# A nanobody against the helical face of a bacteriohemerythrin

The surface covered by this nanobody was a helical face of bacteriohemerythrin from *Candidatus* Magnetobacterium casensis, where a hydrophobic patch lay beside several glutamates. All structures and outcomes below came from computational prediction, and real binding may differ.

Target sequence: MVDIKWTDDLSVGVTSIDDQHKELIATINNLLKAIESKDAKDGVQKVVDFLRQYVETHFAMEETLMTRIKYPDDKFLEHEAQHTLFWEGFNELVEVFKKDHSSPAMINTIERALVQWFVDHICKTDKAIGVFLKRR

Starting nanobody: EVQLVESGGGLVQAGGSLGLSCSASGLIFSYYNMGWYRQAPGKQREFVARIIFGNIPLYADTVKGRFTISRDNAKNTVYLQMNSLKPEDTAVYYCSSRRTKDLEYWGQGTLVTVSS

Backbone model:
Amino acid sequence: MVDIKWTDDLSVGVTSIDDQHKELIATINNLLKAIESKDAKDGVQKVVDFLRQYVETHFAMEETLMTRIKYPDDKFLEHEAQHTLFWEGFNELVEVFKKDHSSPAMINTIERALVQWFVDHICKTDKAIGVFLKRR
Amino acid sequence: EVQLVESGGGLVQAGGSLGLSCSASGLIFSYYNMGWYRQAPGKQREFVARIIFGNIPLYADTVKGRFTISRDNAKNTVYLQMNSLKPEDTAVYYCSSRRTKDLEYWGQGTLVTVSS
Repeated sequence: MVDIKWTDDLSVGVTSIDDQHKELIATINNLLKAIESKDAKDGVQKVVDFLRQYVETHFAMEETLMTRIKYPDDKFLEHEAQHTLFWEGFNELVEVFKKDHSSPAMINTIERALVQWFVDHICKTDKAIGVFLKRR
Repeated sequence: EVQLVESGGGLVQAGGSLGLSCSASGLIFSYYNMGWYRQAPGKQREFVARIIFGNIPLYADTVKGRFTISRDNAKNTVYLQMNSLKPEDTAVYYCSSRRTKDLEYWGQGTLVTVSS
């Protein structure tokens, strides 16, 4: 089983955010394991529902933080847009999974989409919050 | 004043290839998930392909391995390369641009006809 591993390269320099990212990575790894094991689809759906709730909480915390620290408007809008794009993409992916949950190609697409998005988002967009905080 | 303009449709023989493009204006292109849908005569509009998460392609099973979606943010353009075309691919192809379920735009469509 391929896992996403936490490395210091993923740190954004804000302990509360880094801790949430570590837990999010663990949740993603549980989803990947459940999908690859091909246990009952109810088990996969439970992990999908848990990930949705966790991501919602995490994004809300980031948006609240950006408001509280008066993050620049253009950067805030770009960050919020990535959160919106995630939700629209994730919801579309879930709908496709509901229609065809047995395809190995679908499983691989879900795994790549989630891993790639979270790593890119953490490394690029969430890190910018840490950079802004250091310069204050 | 958002506009999505498809081009590249036409008549092609089965087994052939055709490239579609969709130019977007009036929006910040990188903030939208771009996609392609199609509607055959007498059928409901169906999903073909979408780029989710900014750069991850998602395909309907009926087109996987034959169609490739891509986007060029510098040109505000999304593409659909269609290979190994079948008569069943005959449809009006629509470009879509979506940020939320309530903020979605559609092009006018371009007709693709695949003959035997």

Residues are numbered sequentially along each chain, without an antibody numbering scheme. Initially, the binder's CDR2 residues I52, F53 and I56 covered the patch formed by target F86, G89, F90, L93, A113 and W117. In CDR1, Y31 lay against target E78 and A81, while binder R50 and R98 formed salt bridges with target E92 and E88, respectively. Each variant was made from, and compared with, the best design so far, called the reference. All changes were in the binder.

## 1. K101Y

K101Y, in CDR3, gave a predicted loss. K101 had shared a backbone hydrogen bond with target E88, but the variant could not be placed reliably. Removing a positive charge near a glutamate may have been unfavourable.

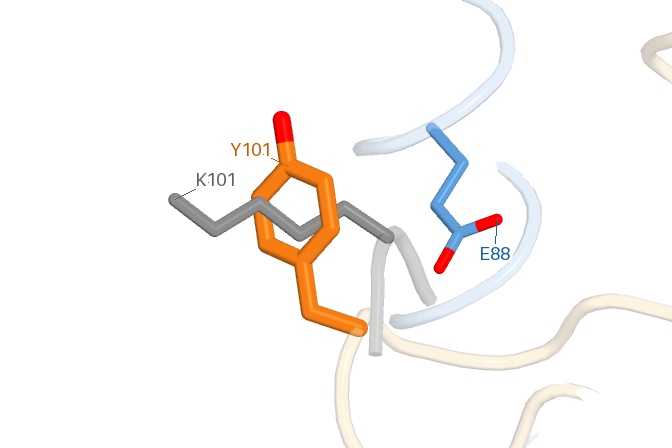
K101Y is shown with target E88, with the old side chain in gray, the new in orange and target residues in blue. These views use one predicted model apiece and draw its polar contacts as dashes; the discussion ignores those that don't recur across predictions.

## 2. Y31E, F53L and L58I

Together, Y31E, F53L and L58I underperformed in silico, and the binding mode became uncertain. Glutamate replaced the ring beside target E78, risking repulsion, while leucine offered the hydrophobic patch less surface than F53. L58 had only grazed target L93, V96 and T109. No single change could be blamed.

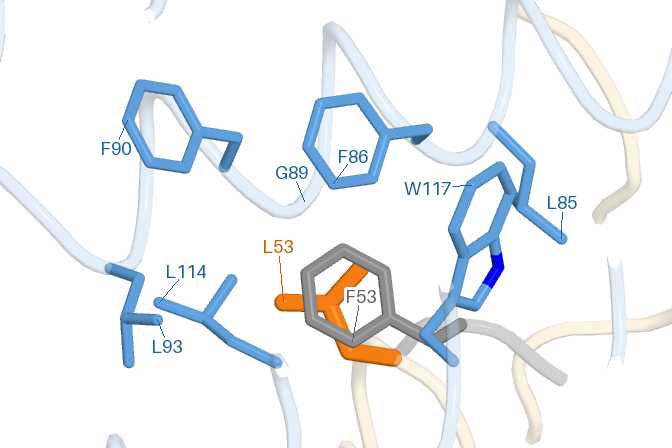
F53L is shown with target L85, F86, G89, F90, L93, L114 and W117.

## 3. R99F

A predicted loss followed R99F in CDR3. The arginine had brushed target L77, A81, T84 and E88. With no dependable placement for the variant, contacts could not explain the result.

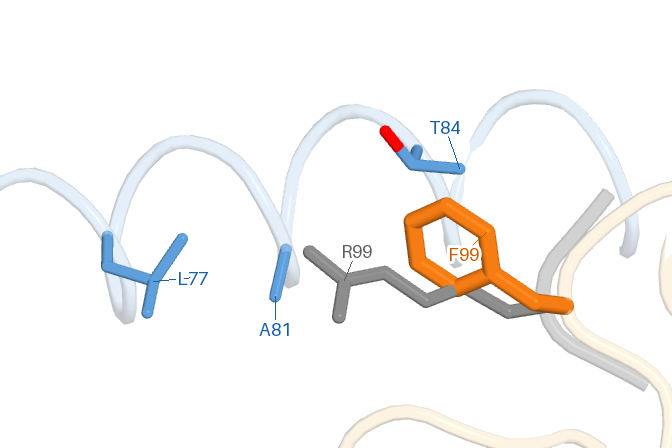
R99F is shown with target L77, A81 and T84.

## 4. G54N

G54N, in CDR2, outperformed the starting design in silico. Glycine had made no persistent target contact, and asparagine only skimmed target L85. So little contact hardly explained the gain, although replacing glycine can restrict a loop's flexibility. This variant became the reference.

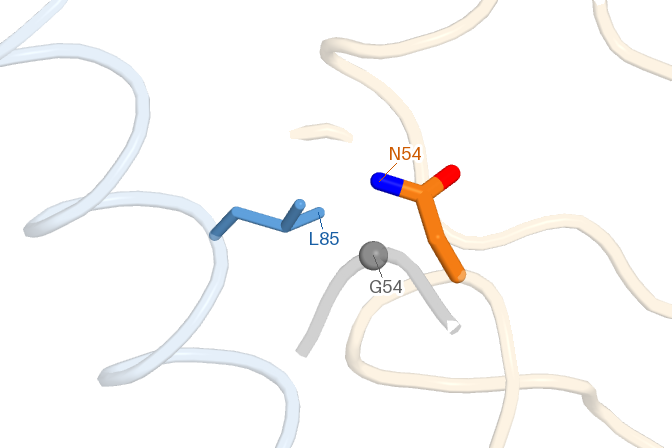
G54N is shown with target L85.

## 5. Y32Q, N33R and L58M

The combination of Y32Q, N33R and L58M produced a predicted loss. Previously, Y32 had grazed target L85, N33 had rested on it, and L58 had lain against target E92 and L93. The new complex was too uncertain to interpret, though a long, charged arginine may have fitted poorly beside that target leucine.

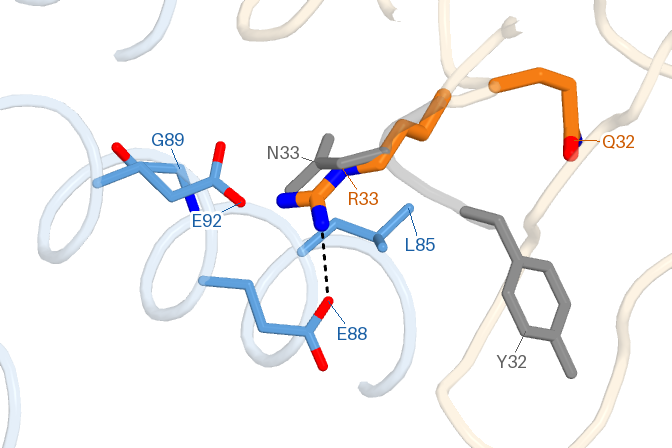
N33R and Y32Q are shown with target L85, E88, G89 and E92.

## 6. I52S

I52S, in CDR2, caused a large predicted loss and left no reliable binding mode. I52 had sat over target G89, where the absence of a side chain leaves room on the helix. A small, polar serine probably could not fill that space as isoleucine had.

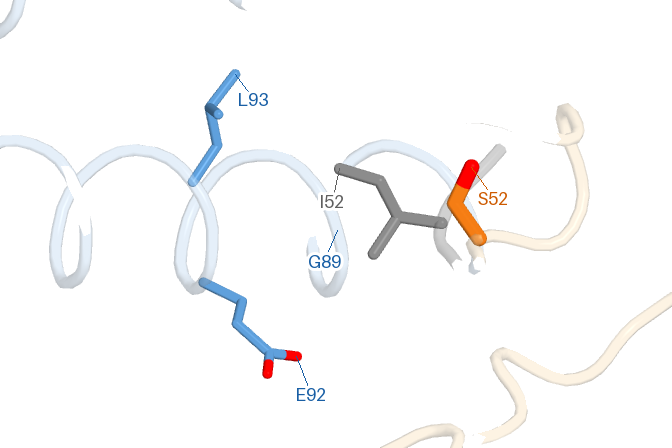
I52S is shown with target G89, E92 and L93, with the variant laid onto the earlier design's pose.

## 7. S30R, N54Y and T100N

S30R, N54Y and T100N jointly yielded a predicted gain. Where N54 had skimmed target L85, tyrosine lay against target Q116 and W117 and hydrogen-bonded to target D120. R30 kept serine's faint contact with target L85 and approached target E78, whereas N100 engaged target E88 more loosely than threonine had.

Binder Y31 also gained a hydrogen bond to target E78, and binder I56 and L58 reached target T109 and V96, respectively. The broader interface plausibly helped, but no change was isolated. All three were carried forward.

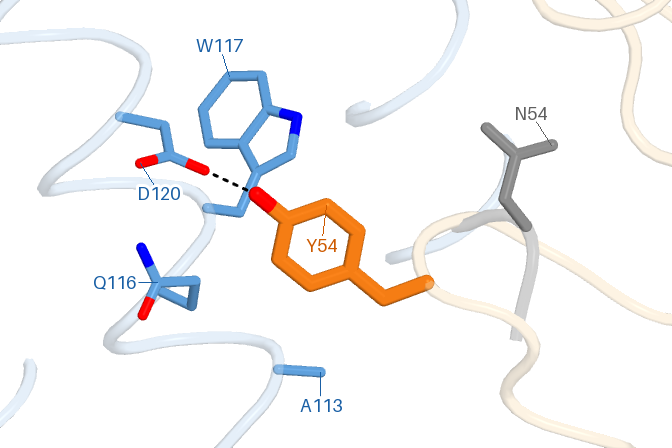
N54Y is shown with target A113, Q116, W117 and D120, with the old binder laid onto the new pose.

## 8. N33L

With N33L, in CDR1, the design outperformed the reference in silico. Asparagine had contacted target L85 and hydrogen-bonded to its backbone. Leucine gave up that bond but lay against both target L85 and E88, and binder R98 gained a salt bridge to target E92. In this setting, the added contacts apparently outweighed the lost bond. N33L entered the reference.

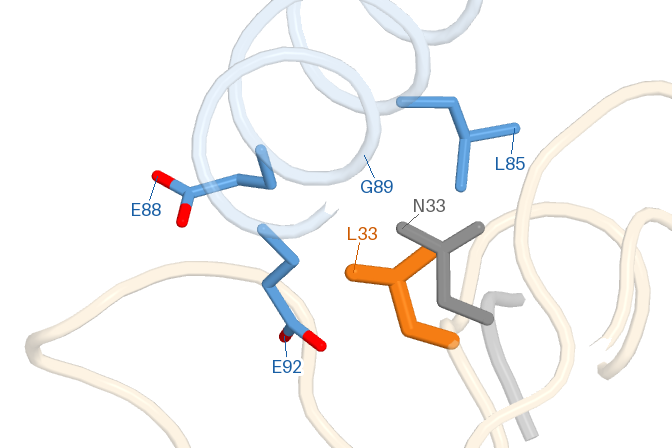
N33L is shown with target L85, E88, G89 and E92.

## 9. R30S, L33D and Y54N

A large predicted loss accompanied R30S, L33D and Y54N. Serine removed the salt bridge that R30 made with target E78 in the reference, and binder Y31 lost its hydrogen bond to that glutamate. D33 still contacted target L85 but brought negative charge near target E92. N54 kept none of tyrosine's contacts with target Q116, W117 and D120. Poorer charge matching was a plausible contributor, although the changes could not be separated.

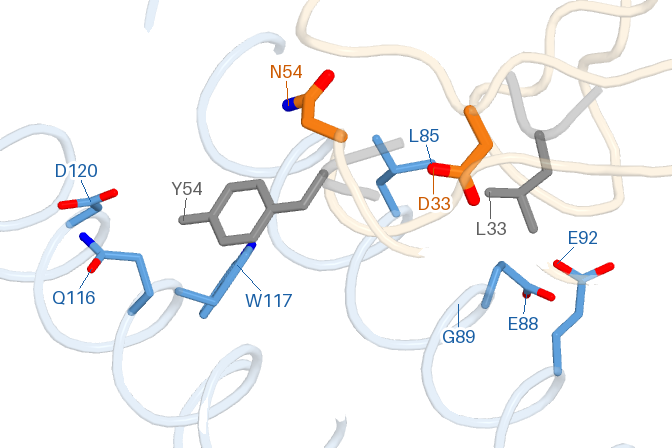
L33D and Y54N are shown with target L85, E88, G89, E92, Q116, W117 and D120.

## 10. Y54F, I56Q and K101R

The variant carrying Y54F, I56Q and K101R underperformed by a wide margin in silico. F54 stayed against target Q116 and D120 but lost contact with W117 and, lacking a hydroxyl, the hydrogen bonds to D120 and the Q116 backbone. Q56 retained isoleucine's contact with target T109 but left A113. R101, like lysine, only grazed target E88. The CDR2 changes therefore seemed the likelier causes.

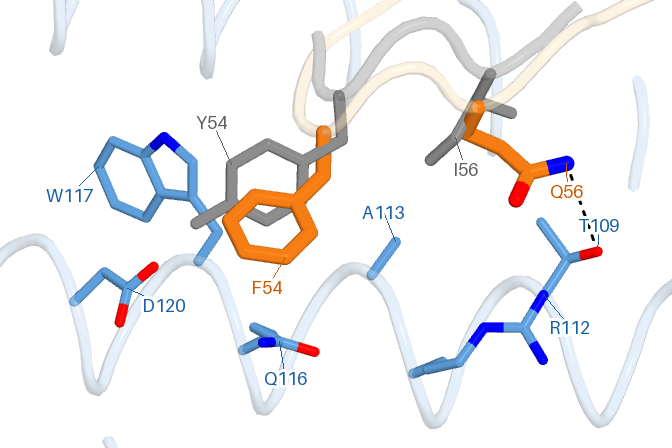
Y54F and I56Q are shown with target T109, R112, A113, Q116, W117 and D120.

## 11. Y32N, Y54E and I56T

Y32N, Y54E and I56T led to a predicted loss. Position 32 remained marginal beside target L85. E54 made no lasting contact, perhaps because glutamate was a poor neighbour for target D120, and the shorter T56 kept target A113 but lost T109. New contacts elsewhere, including binder I52 with target L93 and binder F53 with target L114, evidently did not compensate.

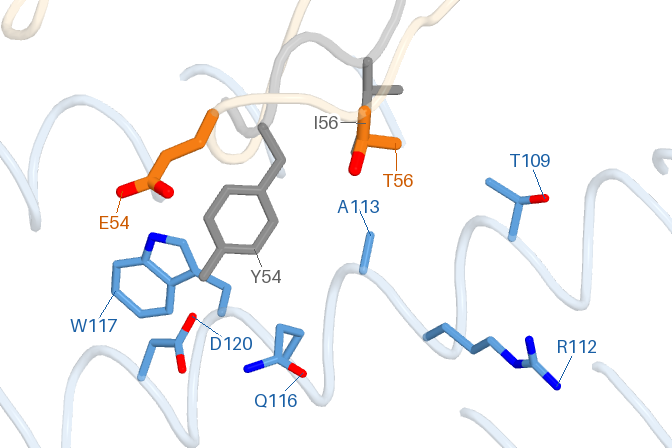
Y54E and I56T are shown with target T109, R112, A113, Q116, W117 and D120.

## 12. L33S, Y54N and R99Y

Combining L33S, Y54N and R99Y brought a predicted gain. S33 only brushed target L85, where leucine had covered L85 and E88, and N54 gave up tyrosine's hydrogen bonds while staying against target W117. Y99 replaced arginine on target A81 and T84, small residues that a flat ring could cover well. Binder I52 and F53 both reached target L93, and F53 added target L85 while leaving F90.

The individual contributions were unresolved, but neither L33 nor Y54 was indispensable, and Y54N had now appeared in both a loss and a gain. This variant became the reference.

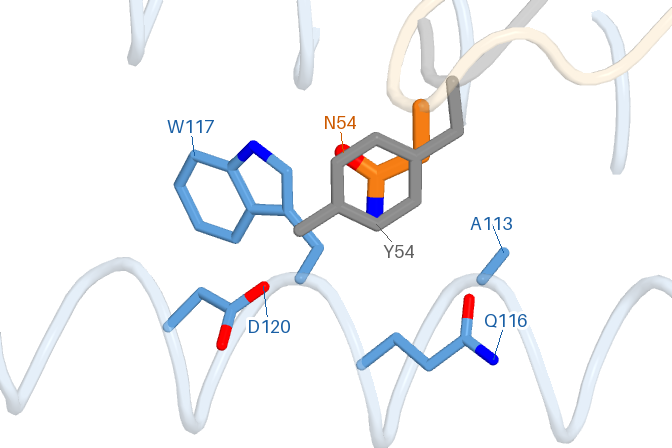
Y54N is shown with target A113, Q116, W117 and D120.

## 13. F53Y, L58P and R98Q

F53Y, L58P and R98Q resulted in a large predicted loss, with no trustworthy placement. F53 had filled the hydrophobic patch, L58 had rested on target E92, and R98 had formed a salt bridge with that glutamate. An added hydroxyl, a backbone-constraining proline and a lost charge were all possible causes.

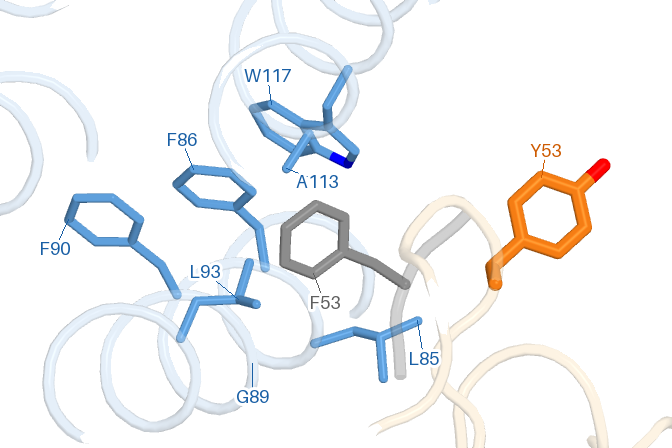
F53Y is shown with target L85, F86, G89, F90, L93, A113 and W117, with the variant laid onto the earlier design's pose.

## 14. Y31K, F53Y and N54L

In silico, Y31K, F53Y and N54L together underperformed heavily. K31 exchanged tyrosine's hydrogen bond to target E78 for a salt bridge and still contacted target A81. Y53 stayed in the patch and hydrogen-bonded to the backbone of target A113, although both it and binder I52 lost target L93. L54 kept target W117 and added Q116 and a backbone hydrogen bond with R112.

These contacts did not readily explain the loss. Both F53Y variants fared badly, hinting that a hydroxyl was costly in the patch, but neither isolated it.

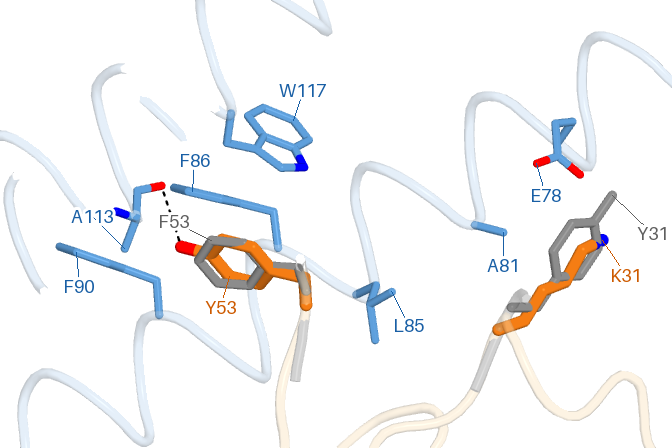
F53Y and Y31K are shown with target E78, A81, L85, F86, F90, A113 and W117.

## 15. Y99S

The single change Y99S gave a large predicted loss. Serine abandoned target A81 and T84 and merely grazed E88, while binder F53 lost target L93 and binder N100 lost target E88. Tyrosine thus appeared to support the wider interface. A ring alone was not necessarily sufficient, since R99F had underperformed in the starting design.

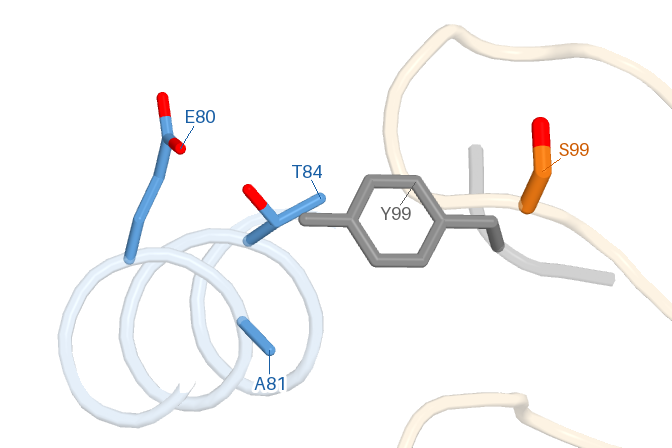
Y99S is shown with target E80, A81 and T84.

## 16. I56L

I56L underperformed the reference in silico. Leucine kept target A113 and added T109, while binder F53 shifted from target L85 towards F90 and L114. The contacts gave no clear reason for the loss, though isoleucine's branching near the backbone may have suited the loop better.

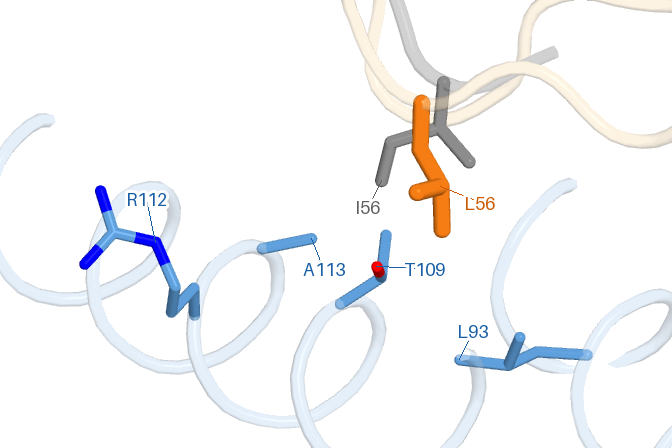
I56L is shown with target L93, T109, R112 and A113.

## 17. P57W

For P57W, in CDR2, the predicted loss was large. Neither residue contacted the target consistently, yet binder F53 lost target L85 and W117, and the salt bridge of binder R98 moved from target E92 to E88. Proline probably acted indirectly, holding the loop in a shape that seated F53.

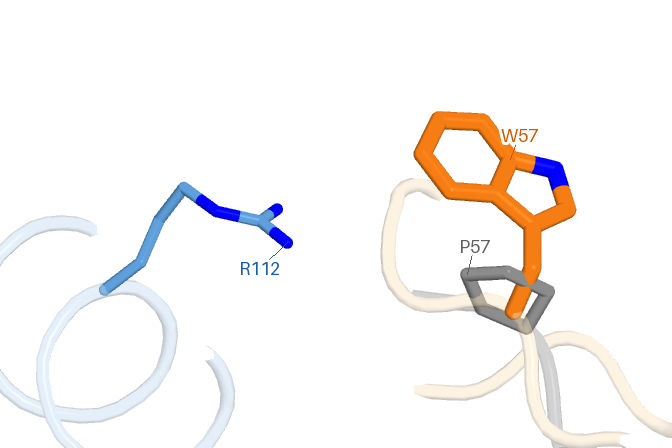
P57W is shown with target R112.

## The best design and the target's preferences

Variant 12 was the best overall, with a confidently modelled interface and a large predicted gain over the start. It carried S30R, N33S, G54N, R99Y and T100N.

Final nanobody: EVQLVESGGGLVQAGGSLGLSCSASGLIFRYYSMGWYRQAPGKQREFVARIIFNNIPLYADTVKGRFTISRDNAKNTVYLQMNSLKPEDTAVYYCSSRYNKDLEYWGQGTLVTVSS

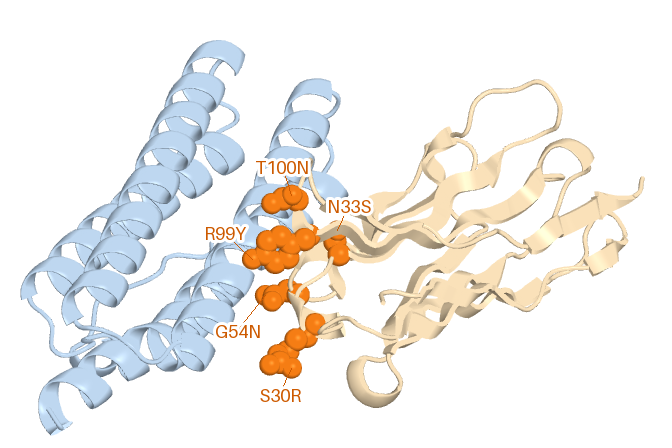
The final complex is shown with the target in pale blue, the binder in pale orange and side chains differing from the start as orange spheres.

The predictions favoured a hydrophobic CDR2 core: I52 over target G89 and L93, F53 across the patch from target L85 to W117, and I56 on target A113, with P57 apparently shaping the loop. In CDR3, they favoured tyrosine at 99 over target A81 and T84. The acidic rim was matched by binder R30 and Y31 at target E78 and by binder R50 and R98 at target E92, although none of these was changed alone. Binder positions 33 and 54 accepted either a small, neutral, polar residue or a larger one, leucine and tyrosine respectively, depending on the accompanying changes.

The predictions disfavoured serine at binder positions 52 or 99, tryptophan at 57 and even leucine at 56. Less directly, they argued against replacing F53 or placing acidic side chains near the target's carboxylates. Additional contacts alone did not ensure a predicted gain.